The target is an eCIS core domain-containing protein from Bacteroidota, and the sequence used here may be just one domain of it.

Target sequence: MKVRIKENSLLAKIAARKMKADKVAIVFGNTIHLHQTTRTEFLDNKEWVCHELKHVEQYKRNGFVVFICKYLFDWLKNGYYNNKFEVEARRSELEIEKIKTTEFI

Its binding site combines helices and loops. The helices contribute Met19, Trp48, His51, Trp75, Lys77, Arg90 and Glu93, while the loops supply Lys20, Ala21, Lys23, Asn45 and the stretch from Gly79 through Tyr80 and Tyr81 to Asn82. The binder is a nanobody of 119 residues, with numbering that runs sequentially along each chain instead of following an antibody scheme.

Starting nanobody: EVQLVESGGGLVQPGGSLRLSCAASGRTSSSYAMGWFRQAPGQEREFVALISPSGGFTDYSDSAKGRFTISRDNAKNTVYLQMNSLKPEDTGVYFCAALGQYPLSPDYWGQGTQVTVSS

Here is the predicted structure of the unmutated complex.
């Protein structure tokens, strides 16, 4: 699986402001957008990487537009923390073997 | 490292109110999002509420919406859960947690405080 990492992303900065957070990683399609964290720092945090890789898989499984719609509807229904896609991502944080099969570009 | 101590639990009648406190100590930083979780006997620990480091973003479980309010006072390194209109099903041990900023996963847990809602 090929996954792009984009440092200093405007999209991640906007997400950080909306979530009132400092460091953010947000996935759009096959790209992990970073704010206030570097590629090296992010990749060293294996649980964080696995979490975001699950979101990449969710985009691939559902399609880009469909996933965004499903994610937002589930957020409205269940909230942010109990969003089913966030629950799935948190459950995947220990699946570090997936990192070995991922090409980061 | 963050150490968390909950307080304010107790026995309360249905319809009553209770305020839980979570004092954070050690290497304390306002950069942690904070959350409340609860666990009834024989059940898994479930999410109740979370609050962003600045206090500007909150999230609630369906069971907490409209009845519970999470807040924080960063000058005191304390997080609160105001619980109103309590029901017997709210009975359980309530845990405070410090959450990583992204992903929002619990990194540190308190020991818990018992809340019992009974006639």
């Amino acid at each position: 699986m090929k996954v792009r990492i984009k440092e200093n992303s405007l999209l991640a900065k906007i997400a950080a402001r909306k979530m009132k957070a400092d460091k953010v990683a947000i996935v759009f399609g096959n790209t992990i957008h970073l704010h206030q964290t570097t590629r090296t720092e992010f990749l060293d945090n294996k649980e964080w990487v696995c979490h975001e890789l699950k979101h990449v898989e969710q985009y691939k499984r559902n399609g880009f537009v469909v996933f965004i719609c499903k994610y937002l509807f589930d957020w409205l229904k269940n909230g942010y923390y109990n969003n089913k896609f966030e629950v799935e991502a948190r459950r995947s944080e220990l699946e570090i073997e997936k990192i070995k099969t991922t090409e980061f570009i | 490292e963050v150490q968390l101590v909950e307080s304010g639990g107790g026995l309360v009648q249905p319809g009553g109110s209770l305020r839980l406190s979570c004092a954070a100590s050690g290497r304390t930083s306002s950069s942690y999002a904070m959350g409340w979780f609860r666990q009834a006997p024989g059940q898994e620990r479930e999410f109740v509420a979370l609050i962003s480091p600045s206090g500007g973003f909150t999230d609630y479980s369906d069971s907490a919406k409209g009845r519970f309010t999470i807040s924080r006072d960063n000058a005191k390194n304390t997080v609160y859960l105001q619980m109103n209109s309590l029901k017997p099903e709210d009975t359980g041990v309530y845990f405070c947690a410090a959450l990583g900023q992204y992903p929002l996963s619990p990194d540190y847990w308190g020991q818990g405080t018992q809340v019992t809602v009974s006639s």

All the structures and binding effects described here come from computation, not from experiment.

In the starting model, the binder's framework residues Phe37 and Phe47 join Leu50 of CDR2 around target Tyr81. Further along CDR2, Phe57 lies against target Met19, Trp75 and Tyr80, and Asp59 hydrogen-bonds to the backbone of Tyr80 and Tyr81. CDR3 residues 101 to 105 reach target Lys23, Trp48, His51, Tyr80 and Glu93. Each variant is built from and compared with the reference, meaning the best design so far. Edits always refer to the binder.

## Variant 1: F57P

With F57P, predicted binding is far weaker. The binder's Phe57 rests against target Met19, Trp75 and Tyr80, whereas the proline version cannot be placed on the target with confidence. Proline removes a broad aromatic surface and also restricts the backbone, and either effect could be responsible. The starting design remains the reference.

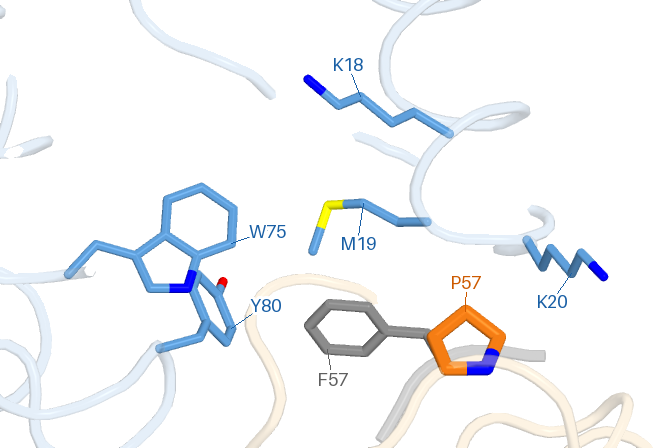
F57P beside target Met19, Trp75 and Tyr80, with the old side chain in gray, the new one in orange and target residues in blue. Here and below, any dashes link polar atoms that lie close in one sampled model; the text follows the consensus of the predictions, so the two can differ.

## Variant 2: F57V and D59L

The pair F57V and D59L ranks far worse. No reliable binding arrangement emerges, so we can reason only from what is removed. Valine is hydrophobic but much shorter than phenylalanine, and leucine cannot accept the hydrogen bonds that Asp59 takes from the backbone of target Tyr80 and Tyr81. The two effects cannot be separated, and neither edit is kept.

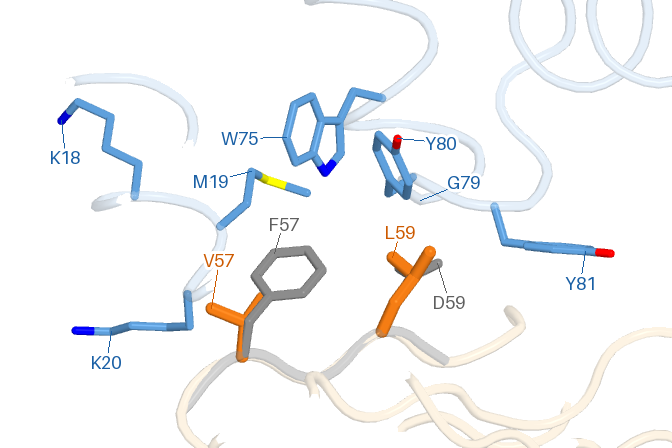
F57V and D59L, laid onto the earlier design's pose, near target Met19, Trp75, Tyr80 and Tyr81.

## Variant 3: S31R and F57I

Combining S31R with F57I is expected to reduce affinity greatly. The model again leaves the binder's placement uncertain. Ser31 in CDR1 has no lasting contact to lose, although arginine could bring problems of its own. The more likely cause is position 57, where branched isoleucine lacks the flat ring that met target Met19, Trp75 and Tyr80. The reference is unchanged.

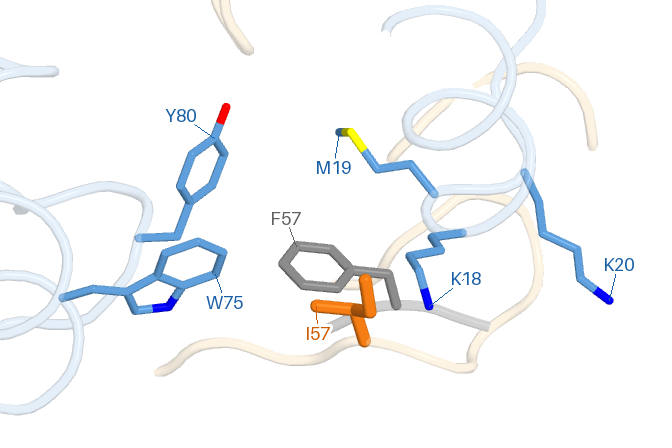
F57I with target Met19, Trp75 and Tyr80 nearby.

## Variant 4: S52N and P103S

Predicted affinity increases with S52N and P103S. In CDR2, Ser52 only grazes target Met19 and Lys20, but the longer asparagine hydrogen-bonds to their backbone. In CDR3, Pro103 sits against target Trp48 and His51, and serine exchanges that contact for a hydrogen bond to Glu93.

Unedited binder residues also gain contacts. Ser54 bonds to the backbone of target Lys20, and Leu104 meets Tyr81 through both its side chain and a backbone hydrogen bond. Better polar pairing in both loops is a plausible explanation, though neither edit can claim the gain alone. Both are carried into the new reference.

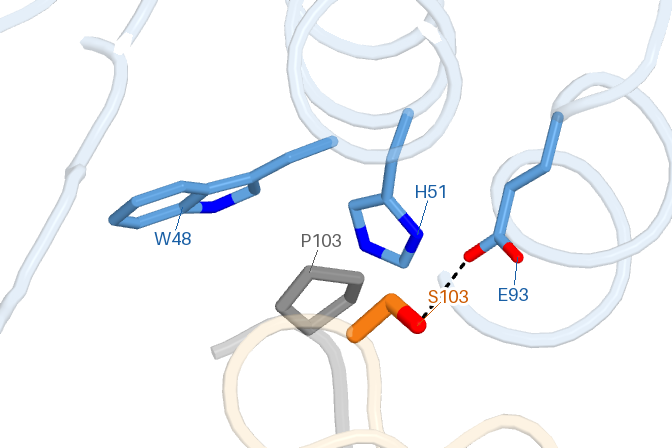
P103S among target Trp48, His51 and Glu93.

## Variant 5: S103R and S105G

S103R with S105G ranks about the same as the reference. Arginine replaces the hydrogen bond from Ser103 with a salt bridge to target Glu93, and also lies along Glu47 and His51. Meanwhile Gly105 gives up the serine's bond to Glu93 and merely brushes Arg90, and binder Leu104 loses its backbone bond to Tyr81. Gains and losses may cancel, so an attractive salt bridge need not mean a better design. The serines stay.

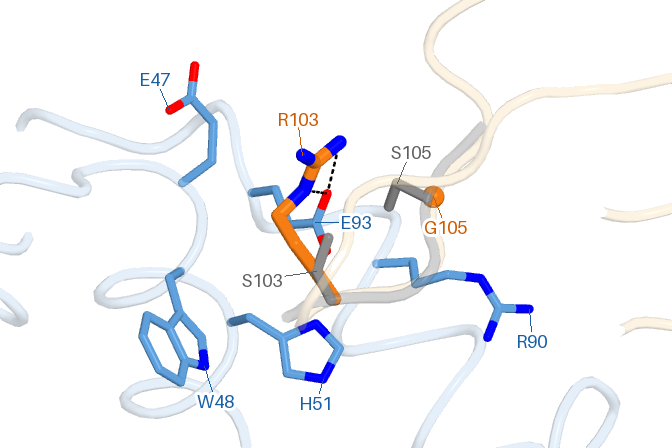
S103R and S105G near target Glu47, His51, Arg90 and Glu93.

## Variant 6: Q101P and L104M

Together, Q101P and L104M are expected to enhance affinity. Gln101 no longer holds the target in the current reference, and neither does proline. Met104 lies against target Tyr80 and Tyr81 as leucine did, but without the backbone hydrogen bond to Tyr81. Binder Asp107 also comes close to the like-charged target Glu47.

These contacts do not explain the improvement. Proline may steady CDR3, or flexible methionine may fit the tyrosines better, but both ideas are conjecture. This variant becomes the reference.

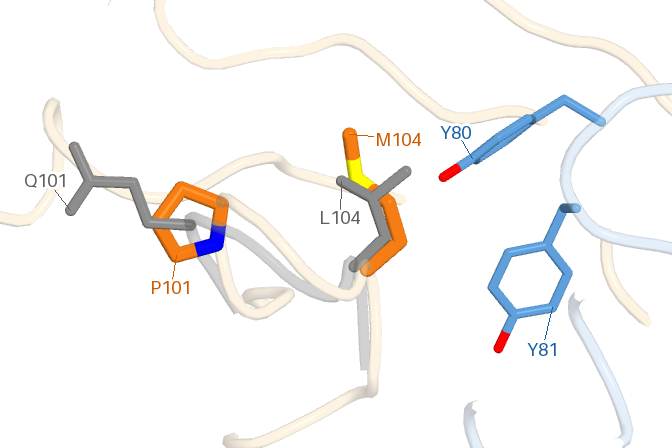
Q101P and L104M, shown with target Tyr80 and Tyr81.

## Variant 7: G56P and F57V

For G56P plus F57V, predicted affinity decreases sharply. No dependable complex is obtained. Gly56 only skims target Met19 and Lys20, but glycine allows backbone shapes that proline forbids, so the CDR2 turn may be distorted. Valine also removes the ring at position 57, as in variant 2. Both edits are dropped.

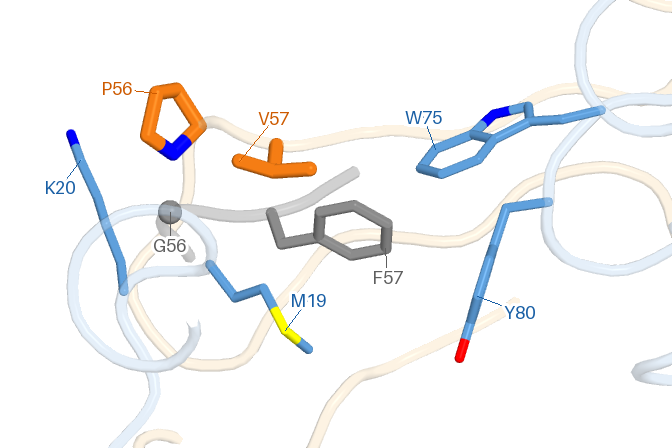
G56P and F57V next to target Met19, Lys20, Trp75 and Tyr80.

## Variant 8: D107L

The single edit D107L ranks better. The binder's Asp107 sits near target Glu47, placing negative charges close together, while leucine is neutral and makes no persistent contact with the target. The gain therefore probably comes from relieving repulsion, which shows how an edit can help without adding an interaction. Leu107 joins the reference.

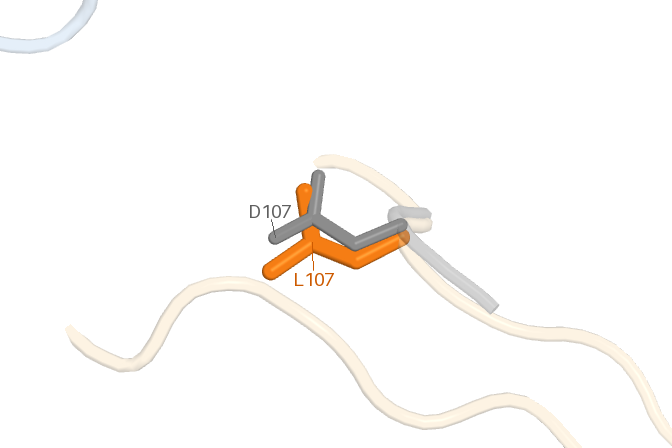
D107L, with no target residue close enough to be drawn.

## Variant 9: G100S and S105T

Predicted binding is stronger with G100S and S105T. Position 100 stays clear of the target as either glycine or serine, and Thr105 keeps the hydrogen bond that Ser105 made to target Glu93. Since the contacts are the same, they offer no explanation. Both replacements restrict backbone motion somewhat, which might help CDR3 hold its bound shape. The pair is carried forward as the new reference.

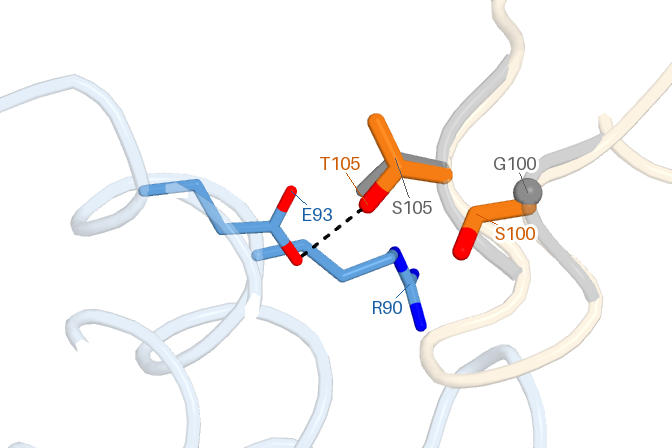
G100S and S105T, shown with target Arg90 and Glu93.

## Variant 10: L50V and D59M

A variant carrying L50V and D59M ranks far worse. The shorter valine no longer reaches target Tyr81. Methionine touches Tyr80 and Tyr81 but cannot reproduce the aspartate's hydrogen bonds to their backbone.

The disturbance spreads along CDR2, where Phe57 leaves target Trp75 and Tyr80, and Ser54 loses its bond to Lys20. In CDR3, Met104 gains a backbone bond to Tyr81 and Thr105 meets Arg90, but these evidently do not compensate. The reference stands.

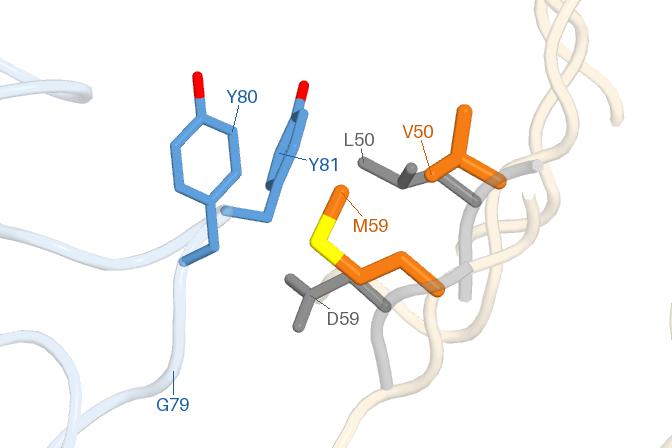
L50V and D59M beside target Gly79, Tyr80 and Tyr81.

## Variant 11: N52K and P106G

N52K together with P106G gives much weaker predicted binding. Asn52 hydrogen-bonds to the backbone of target Met19, while lysine makes only glancing contact with Met19 and Tyr80. Gly106 loses the proline's light touch on Tyr81 and may loosen CDR3. The missing hydrogen bond and the added flexibility could both contribute, and neither edit is retained.

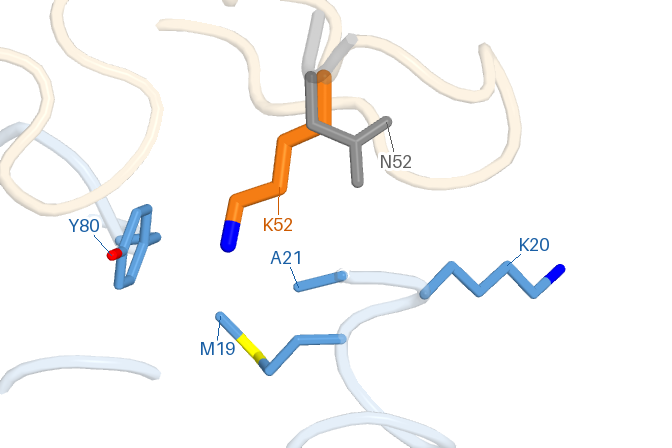
N52K near target Met19, Lys20, Ala21 and Tyr80.

## Variant 12: N52S and M104P

Predicted affinity decreases steeply with N52S and M104P. Returning to serine at position 52 removes the bond to the backbone of target Met19. Pro104 still lies against Tyr80 and Tyr81, and binder Phe47 gains contact with target Asn82. Touching the same partners does not guarantee an equal fit, however, and proline may strain CDR3. The reference keeps Asn52 and Met104.

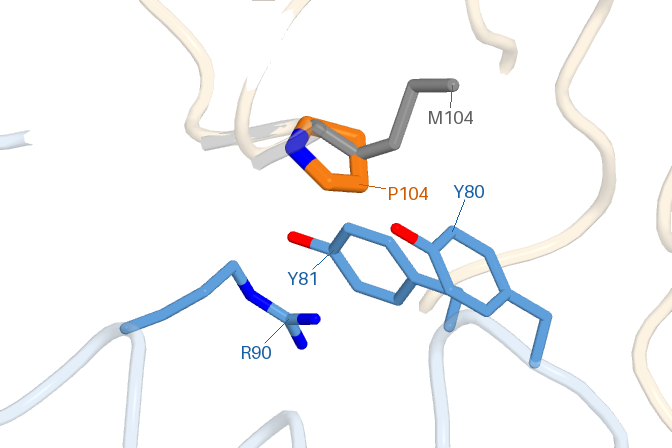
M104P with target Tyr80, Tyr81 and Arg90.

## Variant 13: L50F and F57L

Exchanging residue types through L50F and F57L is expected to reduce affinity substantially. Phe50 reaches target Tyr80 as well as Tyr81, but Leu57 retains only Met19, losing Trp75 and Tyr80. Binder Asp59 and Met104 also stop nestling against Tyr80. The new ring may crowd that tyrosine, and it apparently cannot stand in for the ring removed from position 57. The variant is set aside.

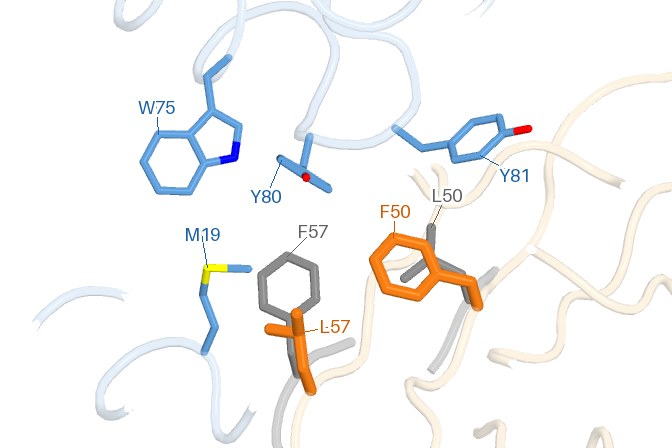
L50F and F57L among target Met19, Trp75, Tyr80 and Tyr81.

## Variant 14: Y102F

Y102F leaves predicted affinity essentially unchanged. In the reference, Tyr102 rests against target Lys23 and Trp48, and phenylalanine does the same. Because this edit removes only the hydroxyl, it suggests that the group contributes little here and that the ring supplies the contact. With no gain to adopt, tyrosine stays.

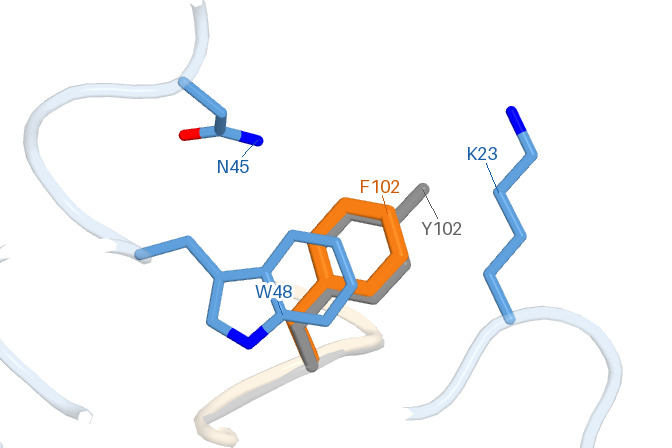
Y102F beside target Lys23, Asn45 and Trp48.

## Variant 15: N52Q and D59L

With N52Q and D59L, the design ranks far worse. Glutamine has the same amide as asparagine on a longer chain, yet it fails to bond to target Met19, suggesting that reach matters. Leu59 contacts Tyr80 and Tyr81 without bonding to their backbone. As in variant 10, Phe57 slips away from Trp75 and Tyr80, while Met104 gains a backbone bond to Tyr81 and Thr105 touches Arg90. Neither edit goes forward.

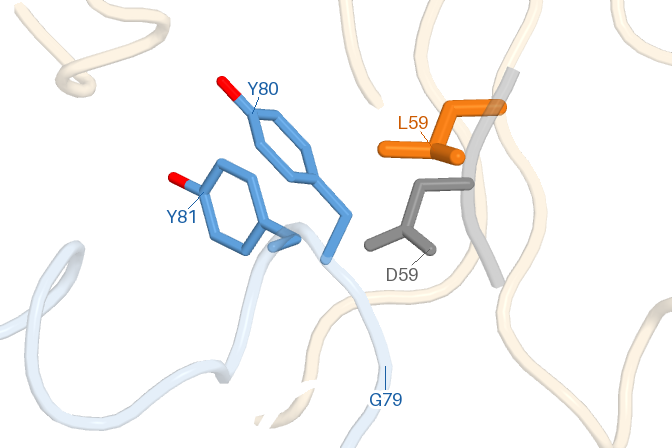
D59L next to target Gly79, Tyr80 and Tyr81.

## Variant 16: L50Y and D59T

Predicted binding is far weaker for L50Y with D59T. Despite its size, Tyr50 does not keep the leucine's contact with target Tyr81. Threonine is polar, but it only grazes Tyr80 and does not recover the aspartate's backbone bonds, so polarity alone seems insufficient. Binder Phe57 again loses Trp75 and Tyr80, and Tyr102 parts from Lys23. The reference holds.

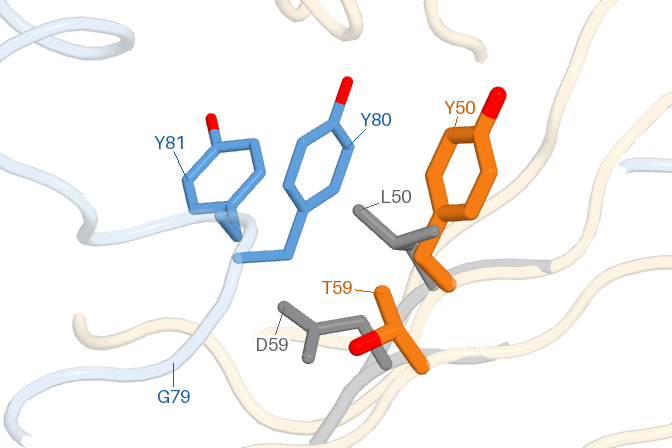
D59T and L50Y near target Gly79, Tyr80 and Tyr81.

## Variant 17: N52S and T105S

Restoring the starting serines with N52S and T105S ranks worse. Ser105 preserves the hydrogen bond to target Glu93, whereas Ser52 loses the one to Met19. That points toward position 52, although the threonine's methyl group may also matter. The decline is smaller than in variant 12, which shares N52S, suggesting that M104P is more costly than T105S. Both reversions are discarded.

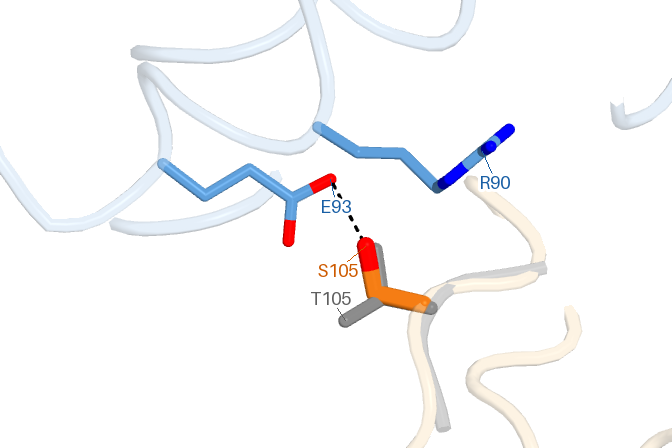
T105S with target Arg90 and Glu93.

## Variant 18: D59F and M104Y

Predicted affinity decreases when D59F is paired with M104Y. Phe59 lies against target Gly79 and Tyr80 but forfeits the backbone hydrogen bonds. Tyr104 keeps contact with both target tyrosines, reaches Met19 and bonds through its backbone to Tyr81, while Thr105 meets Arg90. Yet Ser54 loses Lys20, and Phe57 loses Trp75 and Tyr80. The added contacts may soften the damage to CDR2, but the reference still ranks higher.

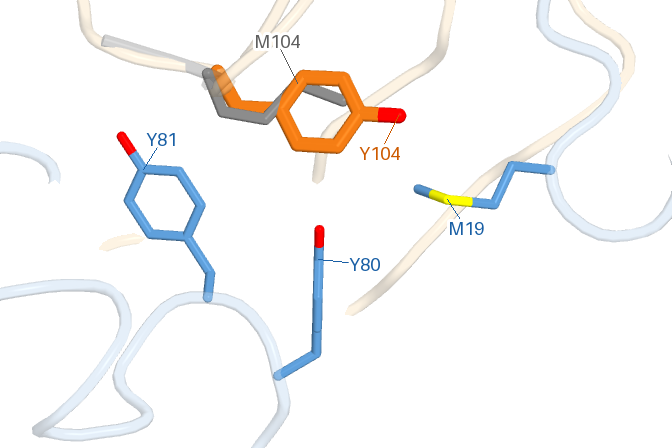
M104Y among target Met19, Tyr80 and Tyr81.

## The best design and what the target wants

The best design is variant 9, which carries S52N, G100S, Q101P, P103S, L104M, S105T and D107L. It ranks far better than the start, and its interface is predicted with confidence.

Final nanobody: EVQLVESGGGLVQPGGSLRLSCAASGRTSSSYAMGWFRQAPGQEREFVALINPSGGFTDYSDSAKGRFTISRDNAKNTVYLQMNSLKPEDTGVYFCAALSPYSMTPLYWGQGTQVTVSS

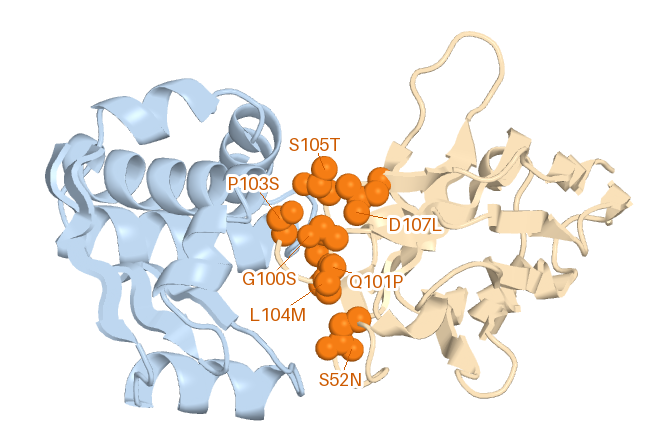
The whole final complex, with the target in pale blue, the binder in pale orange and the side chains that differ from the start as orange spheres.

The predictions favor a binder that surrounds target Tyr80 and Tyr81 with hydrophobic side chains and secures the nearby backbone with hydrogen bonds. Binder Phe37, Phe47 and Leu50 meet Tyr81, Met104 touches both tyrosines, and Phe57 spans Met19, Trp75 and Tyr80. An aromatic ring appears important at 57, since every variant with a nonaromatic replacement ranks far worse. Leucine is the preferred size at 50, though its alternatives appear only in paired edits.

Short polar side chains are favored for reaching the target's backbone: Asn52 for Met19, Ser54 for Lys20, and Asp59 for Tyr80 and Tyr81. Replacements at 52 and 59 are likewise never isolated, but the pattern is consistent. Whenever a variant lacking Asp59 can be placed, Phe57 also loses Trp75 and Tyr80, suggesting that the aspartate positions the whole loop.

In CDR3, the models favor an aromatic ring at 102 against target Lys23 and Trp48, with the hydroxyl optional, and small hydrogen-bond donors at 103 and 105 facing Glu93. They argue against a negative charge at 107 near Glu47, against proline at 57 and possibly at 56 and 104, and against trading CDR2's hydrogen bonds for extra hydrophobic contact.